Biochemist: The target is an anti-sigma factor antagonist from Spirochaetota: MDNINIAKDVRPGCVLLTVTGAVSSYTYGEFESRVHGALKENHVVLDLSGVTAMSSSGLGVLISAYDEGLKYQRRLCILNPSESVRRAIELTGFSEMFTVIKSLDELD

The starting nanobody, numbered sequentially rather than by antibody convention, is: QLQLVESGGGLVQAGGSLRLSCTASGSTFDMGWFRQGPGKEREFVAYIFEGINYIYYADSVKGRFTISRDNAKNTLYLQMNSLKSEDTAVYYCAAEKGDDVEGLVWGKGTRVTVSS

Modelled complex:
Amino acid sequence: MDNINIAKDVRPGCVLLTVTGAVSSYTYGEFESRVHGALKENHVVLDLSGVTAMSSSGLGVLISAYDEGLKYQRRLCILNPSESVRRAIELTGFSEMFTVIKSLDELD
Amino acid sequence: QLQLVESGGGLVQAGGSLRLSCTASGSTFDMGWFRQGPGKEREFVAYIFEGINYIYYADSVKGRFTISRDNAKNTLYLQMNSLKSEDTAVYYCAAEKGDDVEGLVWGKGTRVTVSS
């Protein structure tokens, strides 16, 4: 059974979501709700280091969230993407669309 | 085994239109179109993310291209209007098979050449 855990940390200037587990056909809905919900509050940082699998639907959530961020002048940044996330981004050719960082210090 | 076959490519003058088709041999979920122009890397064109009910278009084709799907025929379409020389590329159909998270299945591609 696929499980996902999303922990929220409200920080000065952004919302940090830490995602653990699979973003799959069973979990993408929760991922979508949490990411888009956070974008309504502020710029969003997604810590995807604990993501064990990423489906095309999960990638679709990232793309739709990026587009929503552009519309509202809010950023979506990816912190420490796992190999699964990196592979999903690479397969689509969207690696330059997403801002990928190694630490929160890079946000300044 | 899922197979994707594109058709509808050809030579067309700038300002013209083409409709690409991609027929799938079995069930698909998310599907879309990519393209690769001469000397360029493959890029996203348009994609249907069924799970989140979302359709994405690359900025370069917004307003000119329309992606659609006929589930009865297992066929994906790309209607391309107001074609430009920059749209010259091999167009590839791609689909995610069922719950398979290991990657996309790709068609062989169909060539589109836009002359001025």
């Amino acid at each position: 059974m696929d499980n996902i855990n999303i922990a929220k940390d409200v920080r000065p200037g952004c919302v940090l979501l830490t995602v653990t587990g699979a973003v799959s056909s069973y979990t993408y809905g929760e991922f979508e709700s949490r990411v888009h919900g956070a974008l309504k509050e502020n710029h969003v940082v997604l810590d995807l280091s604990g993501v064990t699998a990423m489906s095309s639907s999960g990638l679709g959530v990232l793309i739709s969230a990026y587009d929503e961020g552009l519309k509202y002048q809010r950023r979506l940044c990816i912190l420490n993407p796992s190999e699964s996330v990196r592979r999903a981004i690479e397969l689509t050719g969207f690696s330059e669309m997403f801002t990928v960082i190694k630490s929160l210090d890079e946000l300044d | 085994q899922l197979q994707l076959v594109e058709s509808g490519g050809g030579l067309v003058q700038a300002g013209g239109s083409l409709r690409l088709s991609c027929t799938a041999s079995g069930s698909t979920f998310d599907m879309g179109w990519f393209r690769q122009g001469p000397g360029k890397e493959r890029e996203f064109v348009a994609y249907i993310f069924e799970g989140i009910n979302y359709i994405y278009y690359a900025d370069s084709v917004k307003g000119r291209f329309t992606i659609s799907r006929d589930n009865a025929k297992n066929t994906l379409y790309l209607q391309m209007n107001s074609l430009k020389s920059e749209d010259t590329a091999v167009y590839y159909c791609a689909a995610e098979k069922g719950d398979d998270v290991e990657g996309l299945v790709w068609g062989k591609g169909t060539r589109v050449t836009v002359s001025s």

Structural biologist: All structures and binding outcomes here are computed predictions, not measurements.

Biochemist: Is the binder improved by valine in place of its Tyr54?

Structural biologist: It appears not; predicted binding worsens. Tyr54 rests against the target's Ser64 and hydrogen-bonds to its Asp67, both on a helix. Valine, short and nonpolar, holds neither, and new contacts elsewhere apparently fail to compensate.

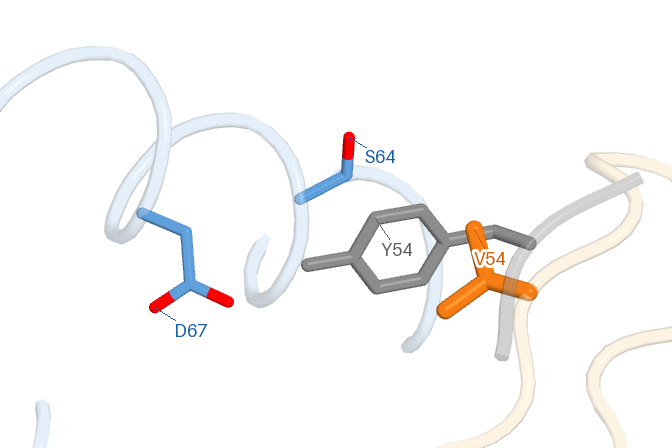
Valine in place of Tyr54 near target Ser64 and Asp67, with the old side chain gray, the new orange and target residues blue. These views use one predicted model apiece and draw its polar contacts as dashes; some don't hold up in repeat predictions, and the text doesn't count them.

Biochemist: What's the effect of glutamine in place of Tyr54?

Structural biologist: Negative, by prediction. Glutamine can form hydrogen bonds, yet finds no lasting partner on the target. The ring may be needed to span the gap to that helix.

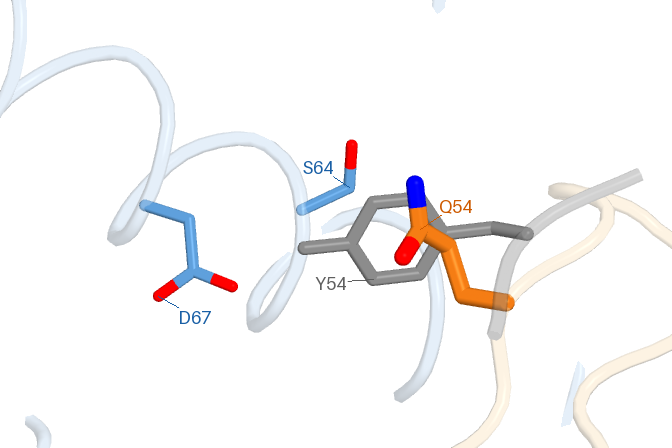
Glutamine in place of Tyr54, with target Ser64 and Asp67.

Biochemist: How does valine in place of Glu96 stack up against the parent?

Structural biologist: Ahead in predicted binding, so it becomes the new parent. Glu96 hydrogen-bonds to target Ser56, which valine only grazes. The binder's Asp30 loses its bonds to target Ser57, but its Tyr54 and Asp99 gain packing against target Asp67 and Ser25, respectively. Removing a charge from this acidic part of the binder may let its neighbours settle better.

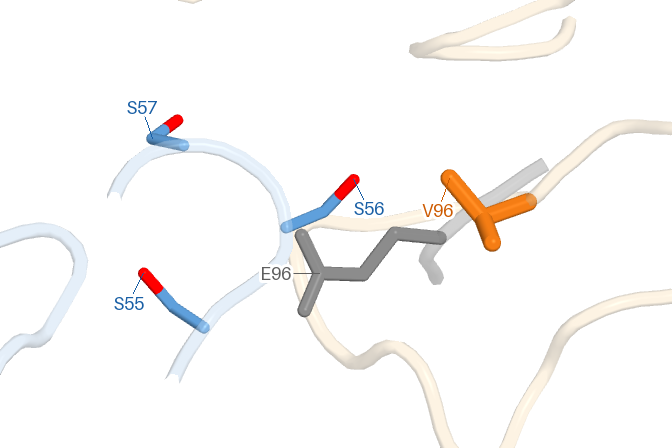
Valine in place of Glu96, with target Ser55, Ser56 and Ser57.

Biochemist: Is a design with tyrosine in place of Leu104 worth synthesizing for tighter binding?

Structural biologist: Probably not; predicted binding looks unchanged. Tyrosine keeps leucine's contact with target Thr92, bonds to its backbone and reaches neighbouring Leu91. Lost packing by binder Phe34 and Tyr54 may offset that. Leucine stays.

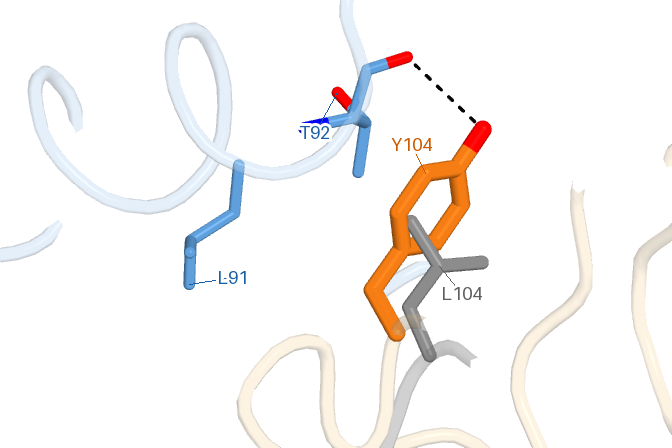
Tyrosine in place of Leu104, with target Leu91 and Thr92.

Biochemist: Characterise the outcome of leucine in place of Asp99 with isoleucine in place of Leu104.

Structural biologist: Greatly impaired binding, as modelled. Asp99 hydrogen-bonds to target Ser55, Ser56 and Ser57, where a loop enters a helix, a natural site for a carboxylate. Leucine can bond only through its backbone, while Ile104 still touches target Thr92. I suspect the lost aspartate, though this pair cannot isolate it.

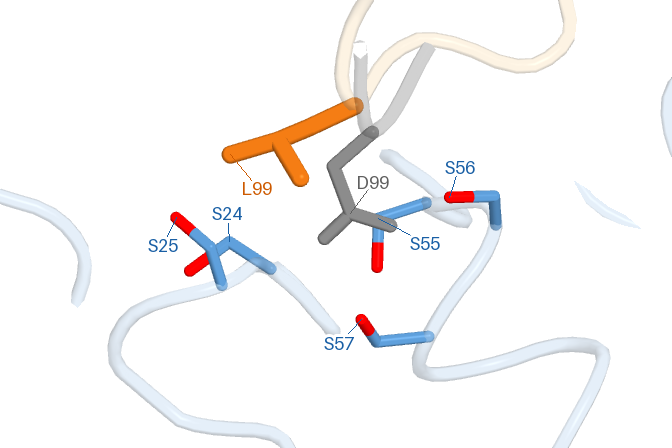
Leucine in place of Asp99, with target Ser25 and Ser55 through Ser57.

Biochemist: What's the expected outcome of serine in place of Met31, relative to the parent?

Structural biologist: Likely improved, and this design becomes the parent. Neither residue contacts the target consistently, so the contacts don't explain the gain.

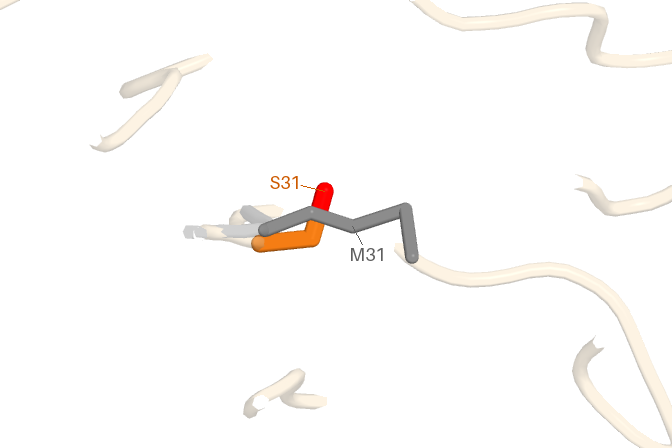
Serine in place of Met31, with no target residue near enough to draw.

Biochemist: Is the binder improved by alanine in place of Gly51 plus phenylalanine in place of Tyr54?

Structural biologist: It appears not; predicted binding holds level, and the parent stays. Ala51 trades glycine's backbone hydrogen bond to target Tyr28 for packing. Phe54 loses the hydrogen bond to target Asp67 but lies against that residue, Ser64 and now Ile63. This fits the ring mattering more than the hydroxyl, although the substitutions could offset each other.

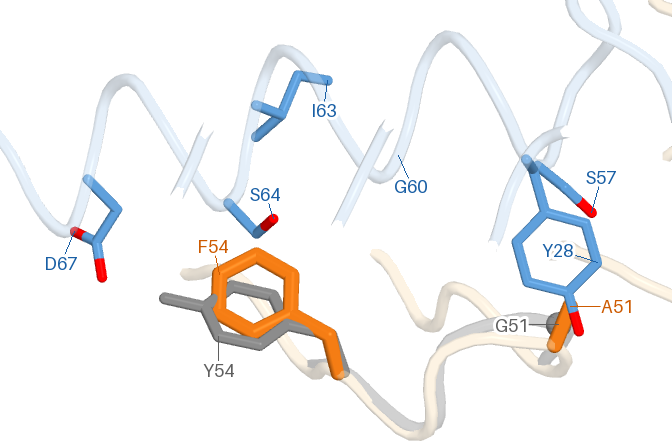
Alanine in place of Gly51 and phenylalanine in place of Tyr54, with target Tyr28, Ile63, Ser64 and Asp67.

Biochemist: What's the effect of glycine in place of Asn53?

Structural biologist: Neutral, by prediction. Neither residue engages the target steadily, so there seems little to gain or lose. Asn53 stays.

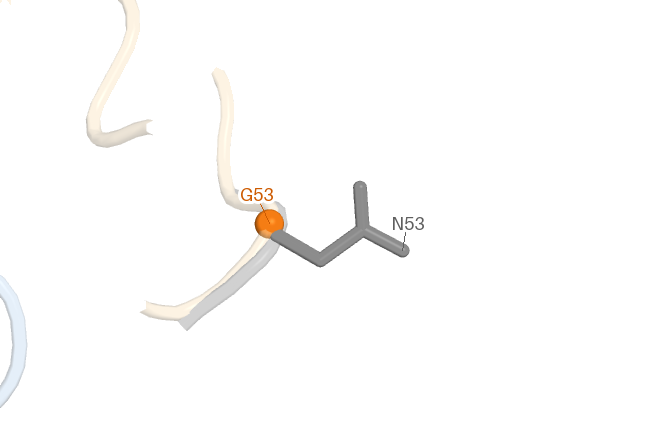
Glycine in place of Asn53, with no target residue near enough to draw.

Biochemist: How does serine in place of Asp30, with valine in place of Ile52, compare with the parent?

Structural biologist: Far behind in predicted binding. Asp30 hydrogen-bonds to target Ser56, which Ser30 hardly reaches. Ile52 nestles among the target's helical Tyr28, Glu32, Gly60 and Val61, whereas the shorter valine keeps only Tyr28 and Gly60. A salt bridge from binder Lys62 to target Asp67 also disappears. Either substitution could be responsible.

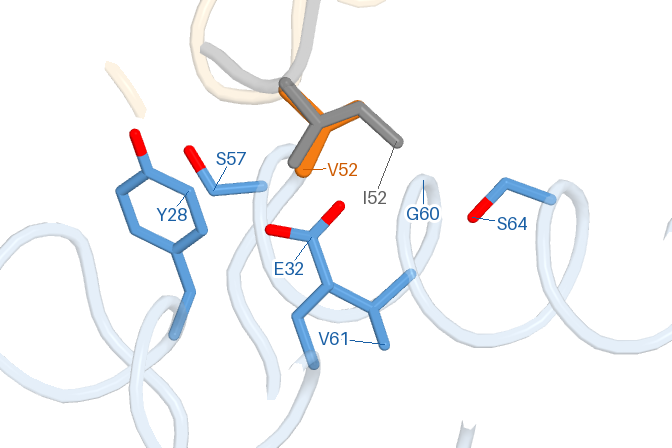
Valine in place of Ile52, with target Tyr28, Glu32, Gly60 and Val61.

Biochemist: Is serine in place of Asp30 worth synthesizing on its own?

Structural biologist: No, it is predicted to bind worse. Here serine keeps the hydrogen bond to target Ser56, so aspartate's charge or geometry may matter. The drop is smaller than the pair's, suggesting that shortening Ile52 carries its own cost.

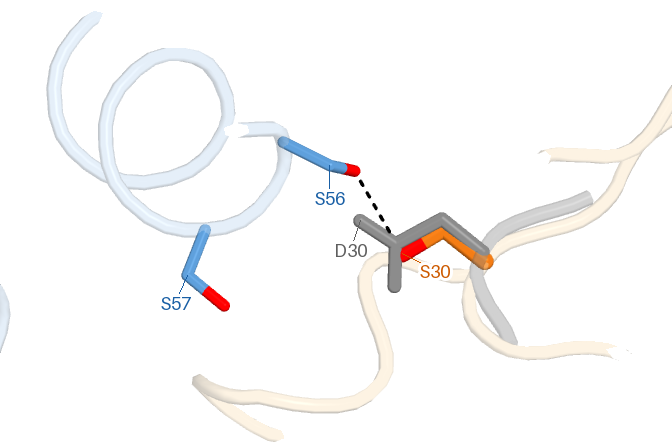
Serine in place of Asp30, with target Ser56 and Ser57.

Biochemist: Characterise glutamate in place of both Val96 and Lys97.

Structural biologist: Impaired binding, as modelled. Glu96 regains a hydrogen bond to target Ser56, and position 97 has no stable contact either way. However, binder Asp99 loses bonds to target Ser55 and Ser56, and binder Tyr47 leaves target Phe94. Extra negative charge may unsettle Asp99, though neither substitution is isolated.

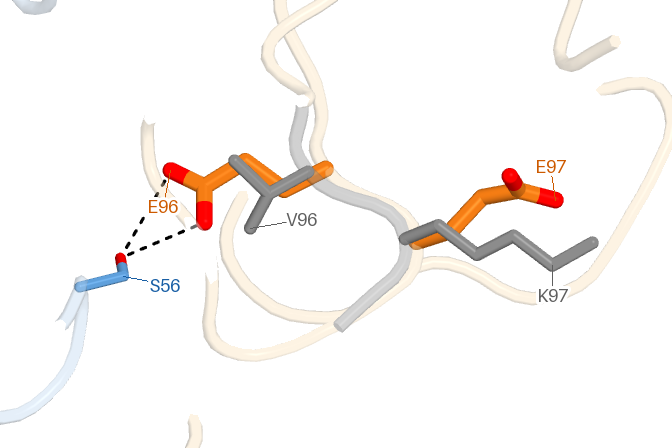
Glutamate in place of Val96 and Lys97, with target Ser56.

Biochemist: What's expected from lysine in place of Ile52 with arginine in place of Tyr54?

Structural biologist: Likely severely impaired relative to the parent. The prediction yields no reliable binding arrangement, so I can't describe new contacts. Long, charged side chains plausibly make poor replacements for residues that fit against target Val61 and Ser64.

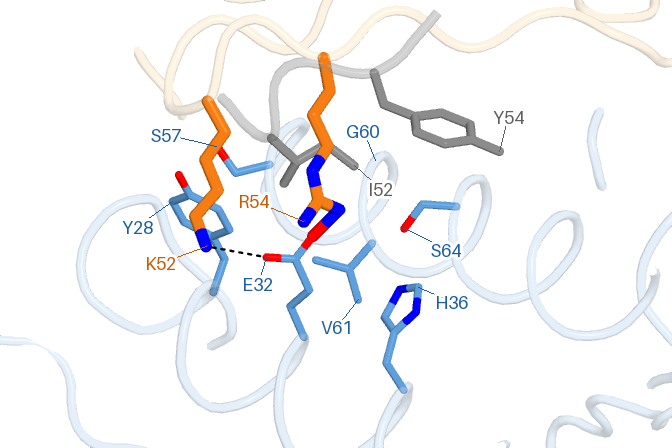
Lysine in place of Ile52 and arginine in place of Tyr54, with target Tyr28, Glu32, Val61 and Ser64.

Biochemist: Is the binder improved by isoleucine in place of Leu104 alone?

Structural biologist: It appears not; predicted binding is about the same, and leucine stays. Both isomers lean on target Thr92. Although the parent has since changed, this points to losing Asp99 as the trouble in the earlier pairing.

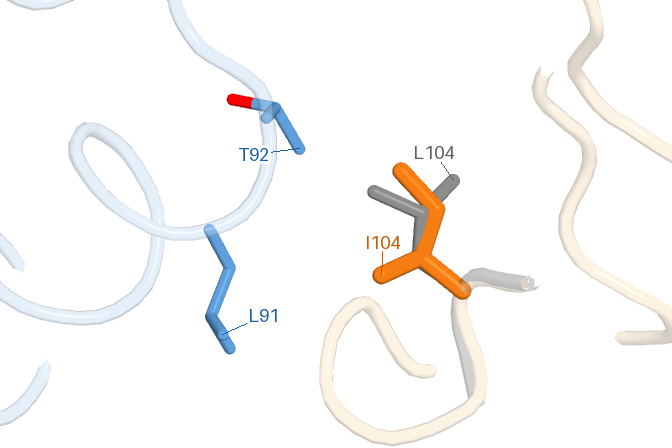
Isoleucine in place of Leu104, with target Leu91 and Thr92.

Biochemist: What's the effect of phenylalanine in place of Tyr56?

Structural biologist: Neutral, by prediction, so the parent stands. Both rings cover target Ile63, Asp67 and Met97, a largely hydrophobic patch where the hydroxyl seems dispensable.

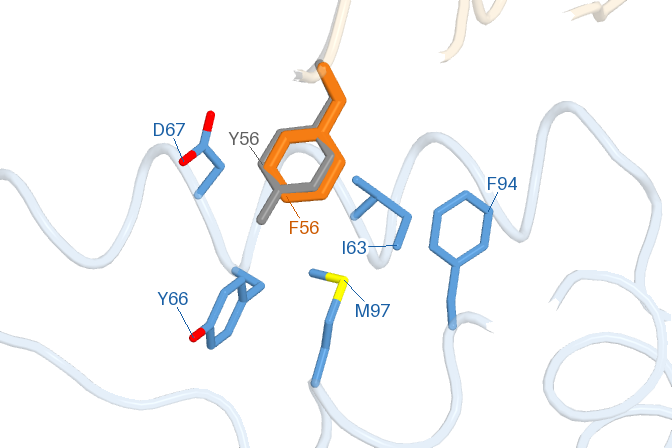
Phenylalanine in place of Tyr56, with target Ile63, Asp67 and Met97.

Biochemist: How does isoleucine in place of Tyr56, with threonine in place of Gly98, stack up?

Structural biologist: Ahead of the parent in predicted binding, and both are carried forward. Ile56 keeps tyrosine's partners, target Ile63, Asp67 and Met97. Binder Phe44 now reaches that methionine too, while binder Val101 leaves target Ser56. Thr98, like glycine, makes no persistent contact. Isoleucine might fit the patch better, or threonine might stiffen its loop; the credit can't be assigned.

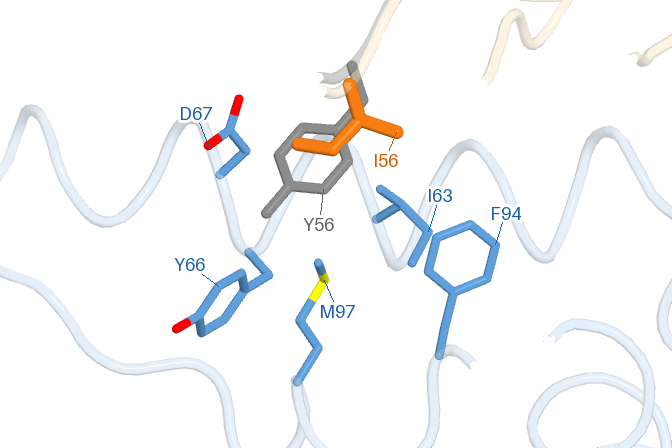
Isoleucine in place of Tyr56, with target Ile63, Asp67, Phe94 and Met97.

Biochemist: Is threonine in place of Asp30 worth synthesizing?

Structural biologist: No, it is predicted to bind far worse. Threonine loses the hydrogen bond to target Ser56 and merely brushes it. Binder Asp99 and Val101 gain contacts with that serine, but apparently cannot replace the carboxylate.

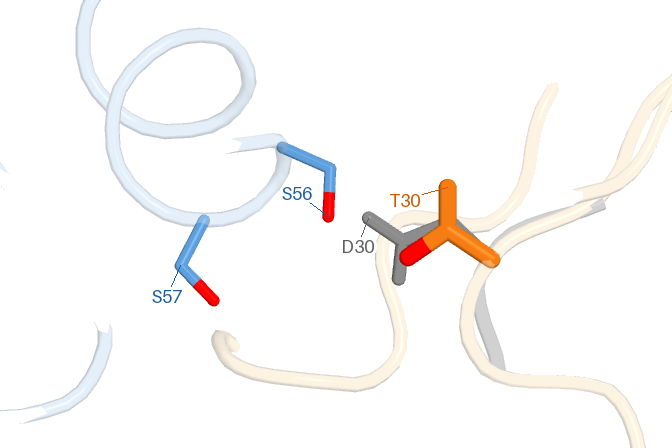
Threonine in place of Asp30, with target Ser56 and Ser57.

Biochemist: Characterise serine in place of Asp30 together with glycine in place of Asn53.

Structural biologist: Greatly impaired binding, as modelled. Ser30 still hydrogen-bonds to target Ser56, and position 53 remains unengaged, so the contacts don't explain the fall. The earlier single substitutions implicate losing Asp30, but glycine or the changed parent may add to it.

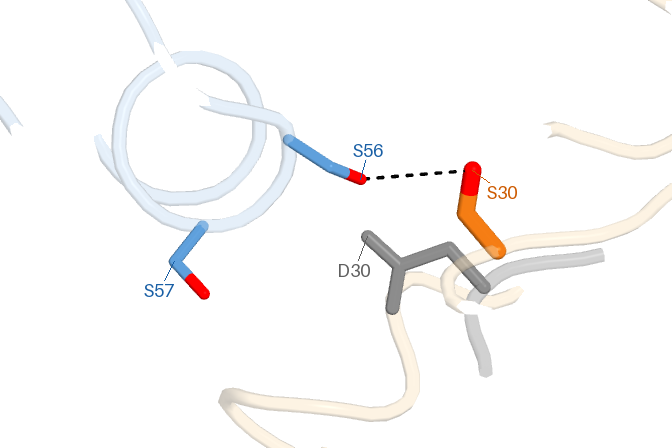
Serine in place of Asp30, with target Ser56 and Ser57.

Biochemist: Which design comes out best overall?

Structural biologist: The one with serine in place of Met31, isoleucine in place of Tyr56, valine in place of Glu96 and threonine in place of Gly98. It has a confidently modelled interface and is predicted to bind far better than the start: QLQLVESGGGLVQAGGSLRLSCTASGSTFDSGWFRQGPGKEREFVAYIFEGINYIIYADSVKGRFTISRDNAKNTLYLQMNSLKSEDTAVYYCAAVKTDDVEGLVWGKGTRVTVSS

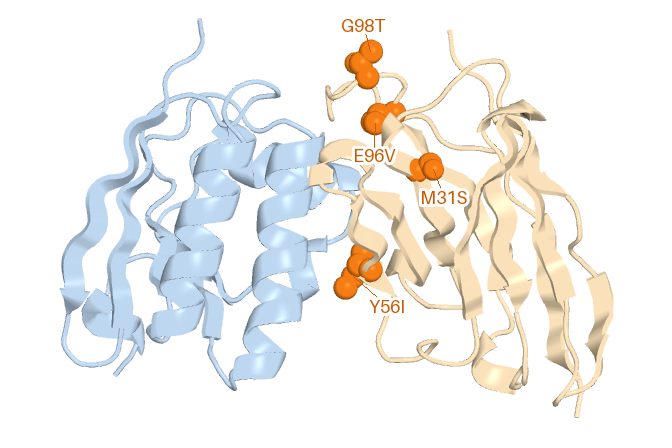
The final complex, target pale blue and binder pale orange, with side chains that differ from the start as orange spheres.

Biochemist: What does this target want from a binder?

Structural biologist: The predictions favor aspartates at binder positions 30 and 99, hydrogen-bonding to the target's stretch from Ser55 to Ser57, with valine rather than another acid at 96. Against the target's helices they favor isoleucine at 52, an aromatic ring at 54 and a hydrophobic side chain at 56, which need not be aromatic. The binder's Phe44, Tyr47 and Phe49, never varied, gather around target Phe94, while its Lys62 and Glu102 form salt bridges with target Asp67 and Arg87. Binder position 104 accepts leucine, isoleucine or tyrosine, and serine is favored over methionine at 31 without any steady contact.

They disfavor replacing either aspartate, shortening Ile52, removing the ring at 54 or putting positive charges at both 52 and 54, though some of that rests on paired substitutions. An added hydrogen bond alone is no assurance of better predicted binding, especially when it comes at the expense of neighbouring contacts.